Nanobody variants against an acyl carrier protein

The target was the acyl carrier protein from Micromonospora echinofusca, possibly one domain of a longer protein. Acyl carrier proteins hold growing acyl chains on a flexible prosthetic arm and pass them between enzymes. The binder was a nanobody of 124 residues. Every structure and every binding effect described here was computed; none was measured. Both chains are numbered sequentially from their first residue, not by an antibody scheme.

Target sequence: MTGAAEGAEDSHQRILVALVRARGFPQADGDDDLLALGLTSLDLLQLGADIEKEFGVPVDLGVLLAAPSIDSLAGVLRGGAQDEAAAT

Starting binder sequence: QVQLQESGGGLVQAGGSLRLSCAASEHDTDIRISGWFRQAPGKEREFVAAIFLSGGATYYADSVKGRFTISRDNAKRTQYLQMSSLKPEDTAVYYCAAITAGSSRRPNPNSRYWGQGTQVTVSS

Backbone model:
Amino acid sequence: MTGAAEGAEDSHQRILVALVRARGFPQADGDDDLLALGLTSLDLLQLGADIEKEFGVPVDLGVLLAAPSIDSLAGVLRGGAQDEAAAT
Amino acid sequence: QVQLQESGGGLVQAGGSLRLSCAASEHDTDIRISGWFRQAPGKEREFVAAIFLSGGATYYADSVKGRFTISRDNAKRTQYLQMSSLKPEDTAVYYCAAITAGSSRRPNPNSRYWGQGTQVTVSS
């Protein structure tokens, strides 16, 4: 039974952690702050491009900077898409 | 703890210019990134510009590229947003932001600081 591993928030969080790890931060997990992990401005821009490619949602630098953790970012990306849909 | 105070907002005609300023209080917390966000009535807060204190790299939202310039005077702990070729769509409350990184990998509730905002109104 894989119920604990599946869900929209789990999926976003899992993929985001994988993207951050692929950028050279293999110790990253959902509780980590991207800046405290040591991502540079270039890393953040490249991460934003990776996220857009993966989720099909444009991600600007401000979204990345405002989120205090990868879990928070996962929530913002999911909620941002929902907020945009709700606004329509 | 960082305290931020914006100034320089106001009413300006389309095509005009404004310069926003944001002064940060000095505390033991190191600011790594300074930025500006804005929020129009009924809309989500959106990113405008950021400057990374290490290296001085600047970044802009597509909607303001070529019209706005962020800068920082580190000695005065003050950041600026020079806004040119203003459009009615730029009307919003502008918030300056300071982003710190603590010594811990985990988020700190005081790692993202926001000013109280300054109104910019661009009349057509």

The starting design sat over a greasy helical patch of the target, with one edge reaching an acidic loop. From CDR1, binder I33 packed on target L35 and L65, which I99 of CDR3 also covered, while A101 touched L35. In CDR2, F52 lay against target S41 and L44, and Y59 hydrogen-bonded to S41 while packing on L45 and L61. Framework residues F37 and F47 covered the target around G62. At the acidic edge, two CDR3 arginines formed salt bridges: R105 with target D32, and R112 with D33. R112 also hydrogen-bonded to the backbone of L65 and A67, and P107 rested on P68 and S69. This design was the first baseline.

With P107E + R112L installed, the binder was predicted to be a far inferior one, so the baseline stayed. Both positions are in CDR3. P107 had packed on target P68 and S69, and R112 had held D33 and the L65 and A67 backbone. Neither new side chain was placed reliably. A likely factor is that leucine has no charge to offer D33, though the pair was not separated.

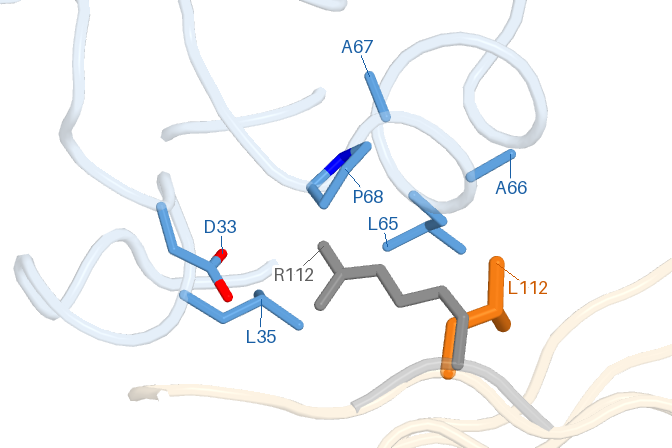
Close-up of R112L, with the old side chain gray, the new one orange and target residues D33, L35, L65, A66, A67 and P68 blue, the variant laid onto the earlier design's pose. In every panel, a dashed line is a polar contact in that particular model; the text goes by what most predictions agree on, which may be fewer bonds.

All told, the I33Y + S111R variant was predicted to bind the target more weakly, and the baseline was kept. I33, in CDR1, had packed on target L35 and L65; S111, in CDR3, had only grazed D33 and P68. The modelled positions of both replacements were uncertain. Tyrosine is bulkier and more polar than isoleucine, which may have suited the leucine patch less well.

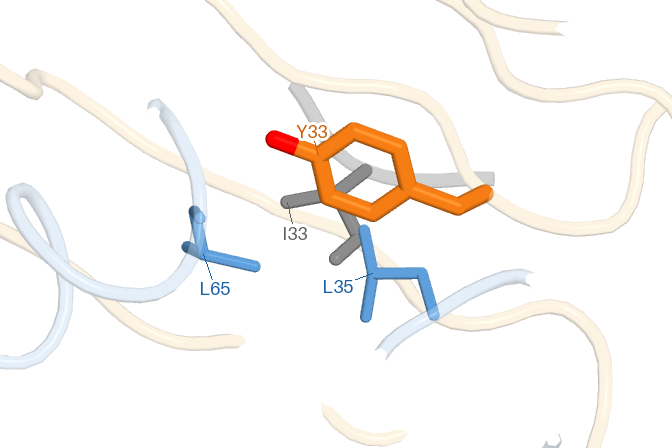
Close-up of I33Y, with target residues L35 and L65.

Variant F52Y + Y59F: binder likely looser than the baseline, which was retained. This pair of CDR2 mutations added a hydroxyl at 52 and removed one at 59. F52 had packed on target S41 and L44, and Y59 had hydrogen-bonded to S41. The new contacts could not be read with confidence, but phenylalanine cannot make a side-chain hydrogen bond to S41, which may have contributed.

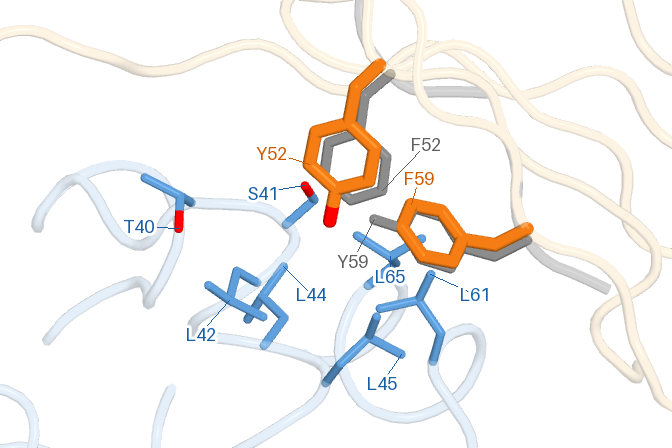
Close-up of Y59F and F52Y, with target residues T40, S41, L42, L44, L45, L61 and L65.

When R32F + R112I was applied to the binder, predicted binding went down sharply, and the baseline did not change. R32, in CDR1, had made only slight contact with target L35, whereas R112 had carried the D33 salt bridge and the backbone hydrogen bonds. The new side chains had no dependable placement. Isoleucine, being uncharged, could not replace that salt bridge, a plausible part of the loss.

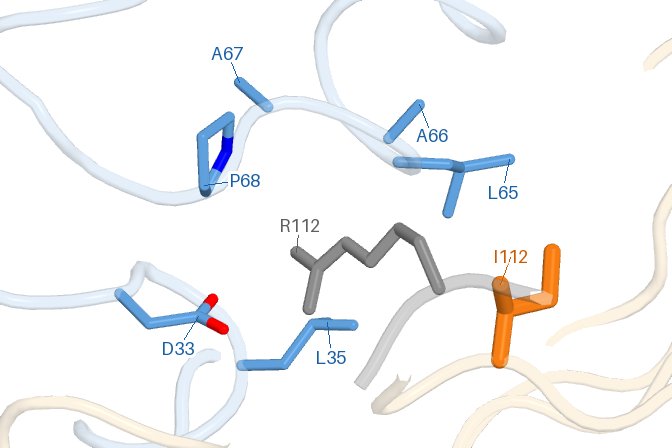
Close-up of R112I, with target residues D33, L35, L65, A66, A67 and P68.

With I33M + R112E installed, the binder was predicted to be much inferior, and the baseline stood. Methionine replaced the CDR1 isoleucine over target L35 and L65, and glutamate replaced the CDR3 arginine beside D33. Neither was confidently positioned. Glutamate would put a negative charge near an aspartate, so repulsion is a reasonable suspicion, though methionine may have contributed too.

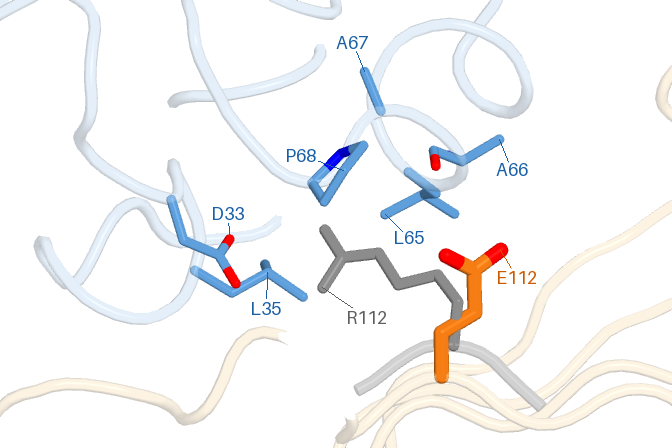
Close-up of R112E, with target residues D33, L35, L65, A66, A67 and P68, the variant laid onto the earlier design's pose.

All told, the I33F + R112S variant was predicted to bind more weakly, leaving the baseline in place. Phenylalanine took over the CDR1 position facing target L35 and L65, and serine the CDR3 position that had bonded to D33. The prediction left both new side chains unsettled. Serine is short and neutral, so it probably could not do the arginine's work, but the share due to each mutation is unknown.

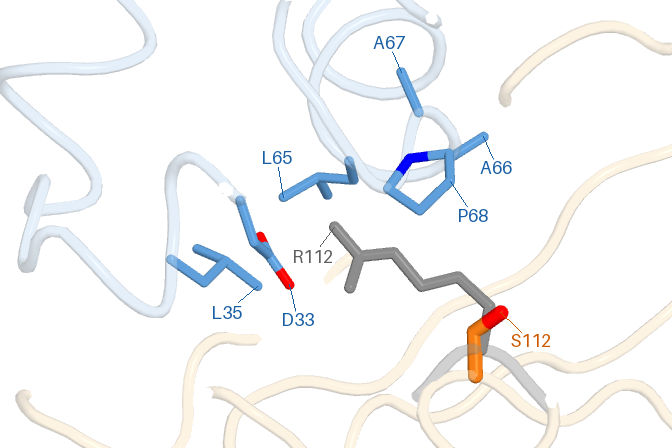
Close-up of R112S, with target residues D33, L35, L65, A66, A67 and P68, the variant laid onto the earlier design's pose.

Variant G55E + A57N: binder likely tighter than the baseline, and it became the new baseline. Both positions are in CDR2, near target S41. G55 had made no steady contact and A57 only a faint one. In the model, E55 hydrogen-bonded to both the side chain and the backbone of S41, and N57 also hydrogen-bonded to S41. Polar side chains probably suited this serine better than glycine and alanine, which have no side-chain hydrogen-bonding groups. R105 also gained packing on L37.

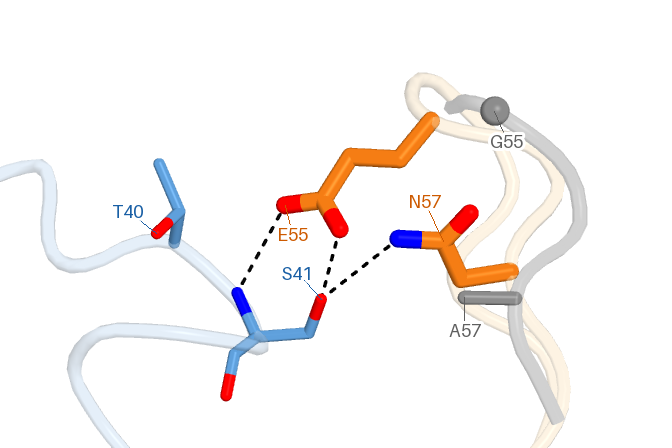
Close-up of G55E and A57N, with target residues T40 and S41.

When I33L + R105K was applied to the binder, predicted binding went down, so the baseline with E55 and N57 stayed. In CDR1, L33 kept its packing on target L65 but not on L35. In CDR3, R105 had bonded to D32 and the Q27 backbone; K105 made only loose contact with D29 and D32. The binder also shifted, and P107 left P68. Lysine kept the positive charge, so charge alone was apparently not enough here.

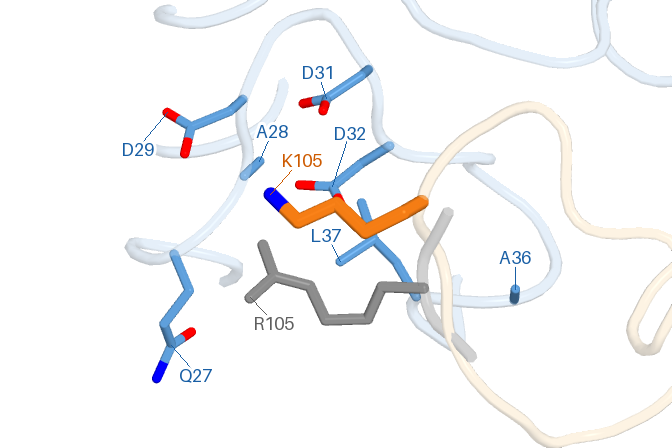
Close-up of R105K, with target residues Q27, A28, D29, D31, D32, A36 and L37.

With F52Y + R106S installed, the binder was predicted to be a far inferior one, and the baseline was unchanged. In CDR2, F52 now packed on target S41, L44, L61 and L65; in CDR3, R106 formed a salt bridge with D31. The replacements were not placed with any certainty. Serine cannot form that salt bridge, which may explain part of the drop, with tyrosine's share unresolved.

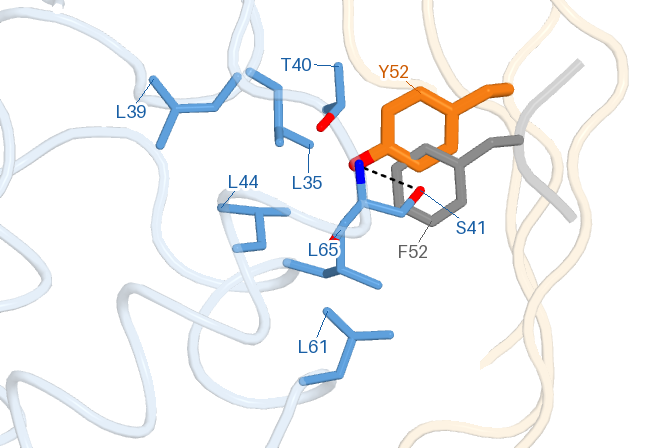
Close-up of F52Y, with target residues L35, L39, T40, S41, L44, L61 and L65.

All told, the I33V + S104K variant was predicted to bind the target more strongly, and it became the baseline. In CDR1, the smaller V33 kept its packing on target L65 but lost L35. In CDR3, S104 had brushed A36, and K104 showed no steady contact. A101 gained packing on A36, while R105 lost its packing on Q27 and D32 and its backbone hydrogen bond with D33. These contacts do not explain the gain.

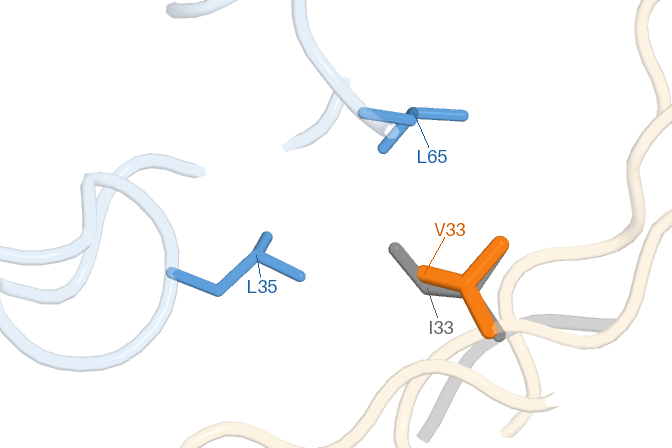
Close-up of I33V, with target residues L35 and L65.

Variant N108T + S111Y: binder likely much looser than the baseline, which was kept. Both positions are in CDR3. Neither N108 nor T108 touched the target steadily, and S111's slight contact with D33 and P68 became an equally slight one with P68 alone. K104 gained a hydrogen bond to the Q27 backbone, but A101 lost its packing on A36. So large a predicted drop is not accounted for by these changes.

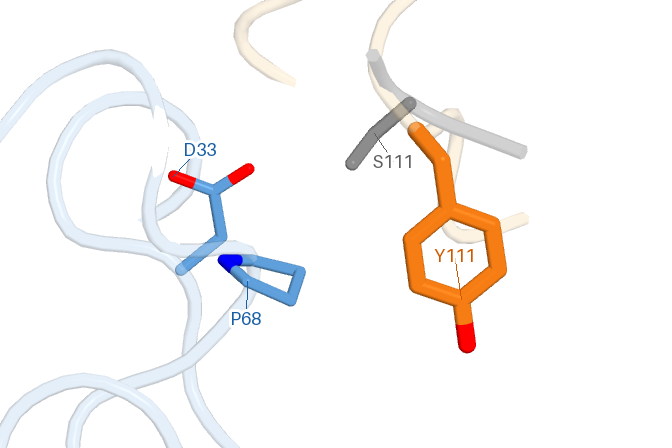
Close-up of S111Y, with target residues D33 and P68.

When F52Q + Y59H was applied to the binder, predicted binding went down, and the baseline remained. In CDR2, Q52 gave up the packing on target S41, L44, L61 and L65 for G38 and hydrogen bonds to the backbone of L35 and L39. H59 kept a hydrogen bond to S41 but left L45 and L61. The whole pose moved, and V33 came off L65. Glutamine's polarity probably suited the leucines poorly.

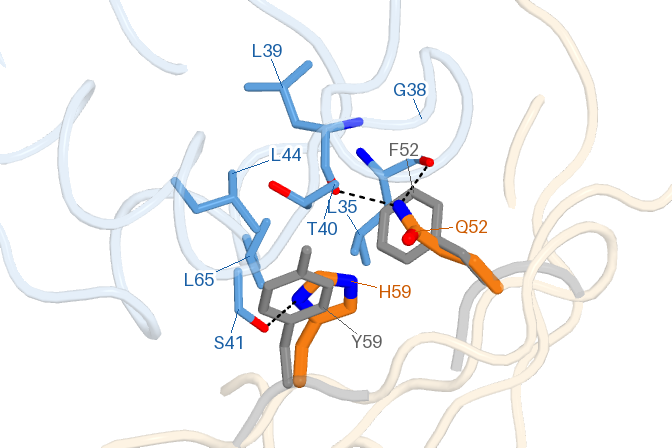
Close-up of Y59H and F52Q, with target residues L35, G38, L39, T40, S41, L44 and L65, the old binder laid onto the new pose.

With V33I + I99T installed, the binder was predicted to be much inferior, and the baseline held. In CDR1, I33 packed on target L35 where V33 had packed on L65. In CDR3, T99 kept L35 but lost L65, and F52 and A101 lost contacts as well. Threonine is more polar than isoleucine, a likely drawback against L65, though the two mutations were not tested apart.

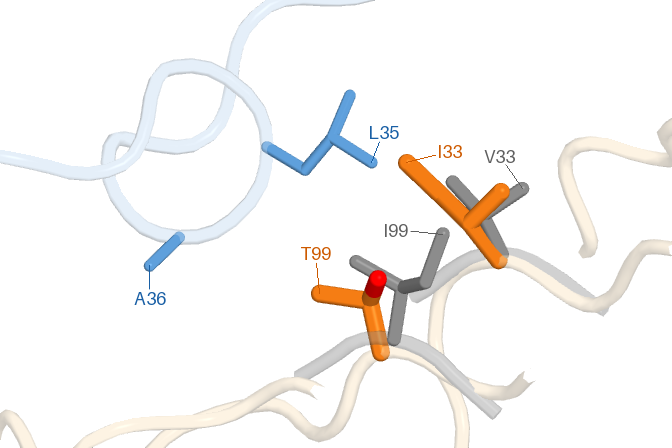
Close-up of I99T and V33I, with target residues L35 and A36, the old binder laid onto the new pose.

All told, the A101F + R112S variant was predicted to bind far more weakly, so the baseline was retained. Both positions are in CDR3. F101 still packed on target L35 and A36, as alanine had, but S112 held nothing steadily where R112 had bonded to D33 and the L65 and A67 backbone. The pose shifted too. Loss of the arginine's charge is a likely contributor; the bulk of phenylalanine may be another.

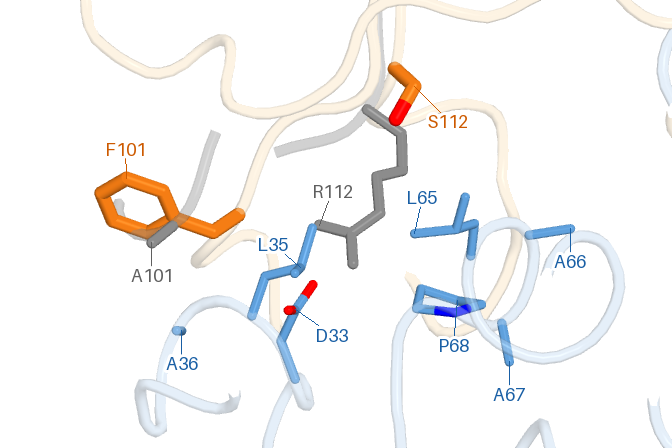
Close-up of R112S and A101F, with target residues D33, L35, A36, L65, A66, A67 and P68.

Variant T100D + A101P: binder likely tighter than the baseline, and it was carried forward as the new one. Both positions are in CDR3. T100 had barely met target D33, and D100 made no steady contact. P101 kept alanine's packing on L35 and A36. Elsewhere, R32 gained a hydrogen bond to the L35 backbone, and K104 gained one between its own backbone and that of A36. Proline's rigidity may have helped the loop, but the contacts do not prove it.

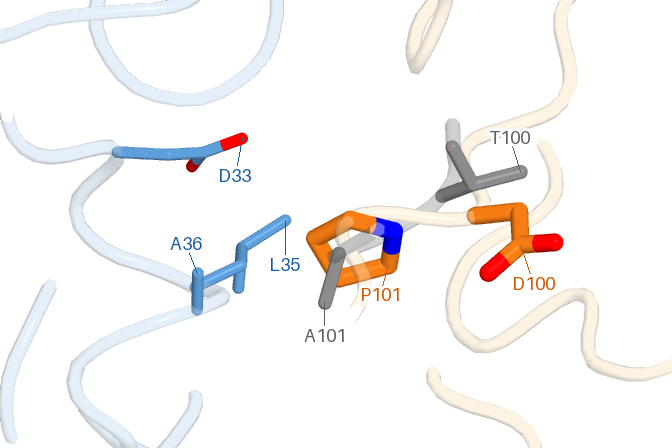
Close-up of A101P and T100D, with target residues D33, L35 and A36.

When N57K + S111R was applied to the binder, predicted binding stayed about flat, and the baseline was not replaced. In CDR2, N57 had hydrogen-bonded to target S41, while K57 only skimmed it. In CDR3, R111 made no steady contact where serine had touched D33 and P68 lightly. The lost hydrogen bond may have been worth little, or a small gain may have offset it.

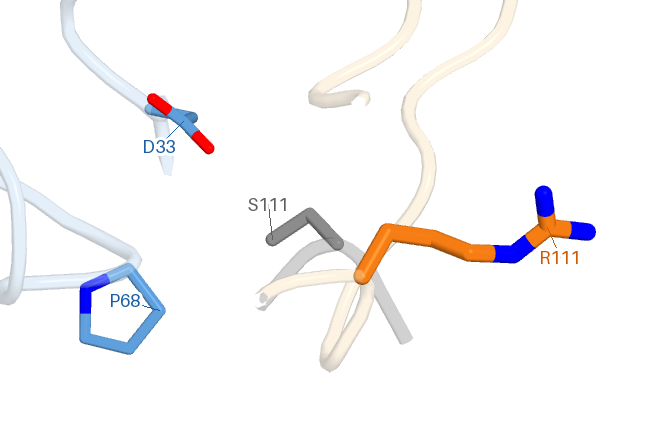
Close-up of S111R, with target residues D33 and P68.

With A50Y + P101R installed, the binder was predicted to be a far inferior one, and the baseline stayed. In CDR2, Y50 gained packing on target L35 and L65 and a hydrogen bond to the L65 backbone. In CDR3, R101 gave up proline's packing on L35 and only grazed A36. The pose shifted, and V33 and the framework phenylalanines lost contacts. A long, charged arginine probably fitted this small, greasy spot badly.

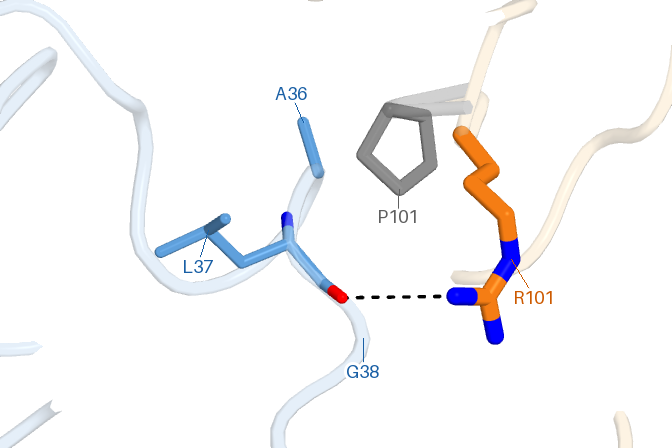
Close-up of P101R, with target residues A36, L37 and G38, the old binder laid onto the new pose.

The best design overall was therefore the T100D + A101P variant, which also carried I33V, S104K, G55E and A57N. It was predicted to bind far more strongly than the starting design, and its modelled interface was confident. There, V33 packed on both target L35 and L65, and K104 formed a salt bridge with D32.

Final binder sequence: QVQLQESGGGLVQAGGSLRLSCAASEHDTDIRVSGWFRQAPGKEREFVAAIFLSEGNTYYADSVKGRFTISRDNAKRTQYLQMSSLKPEDTAVYYCAAIDPGSKRRPNPNSRYWGQGTQVTVSS

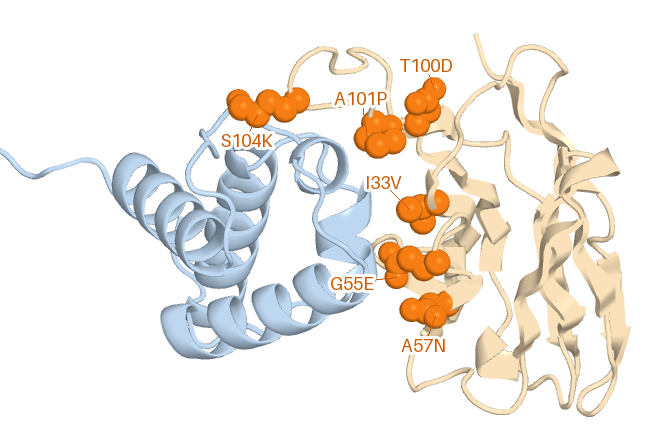
The whole final complex, with the target pale blue, the binder pale orange and the side chains that differ from the start shown as orange spheres.

Taken together, the predictions favor a binder that is greasy in the middle and positively charged at the acidic edge. For the leucine patch, they favor aliphatic side chains at binder positions 33 and 99 and an aromatic one at 52. Valine at 33 was in the best design, whereas every variant that put tyrosine, methionine, phenylalanine, leucine or isoleucine there was predicted weaker, always alongside another mutation. Tyrosine or glutamine at 52 and threonine at 99 also appeared only in weaker variants. At 101, next to target L35 and A36, small proline is favored over phenylalanine or arginine.

Around target S41, the predictions favor side chains that can hydrogen-bond: tyrosine at 59 and glutamate at 55. Asparagine at 57 arrived with that glutamate, but it looks less critical, since a variant with lysine there was predicted to do about as well.

At the edge formed by target D32 and D33, positive charge is favored. R112 is the clearest case: leucine, isoleucine, glutamate and serine in its place all came with weaker predicted binding, though never as single mutations. Lysine at 104 can reach D32, but it arrived with I33V, so its own value is unproven. What to avoid, then, is a neutral or acidic side chain at 112, a polar one against the leucines, and a bulky or charged one at 101.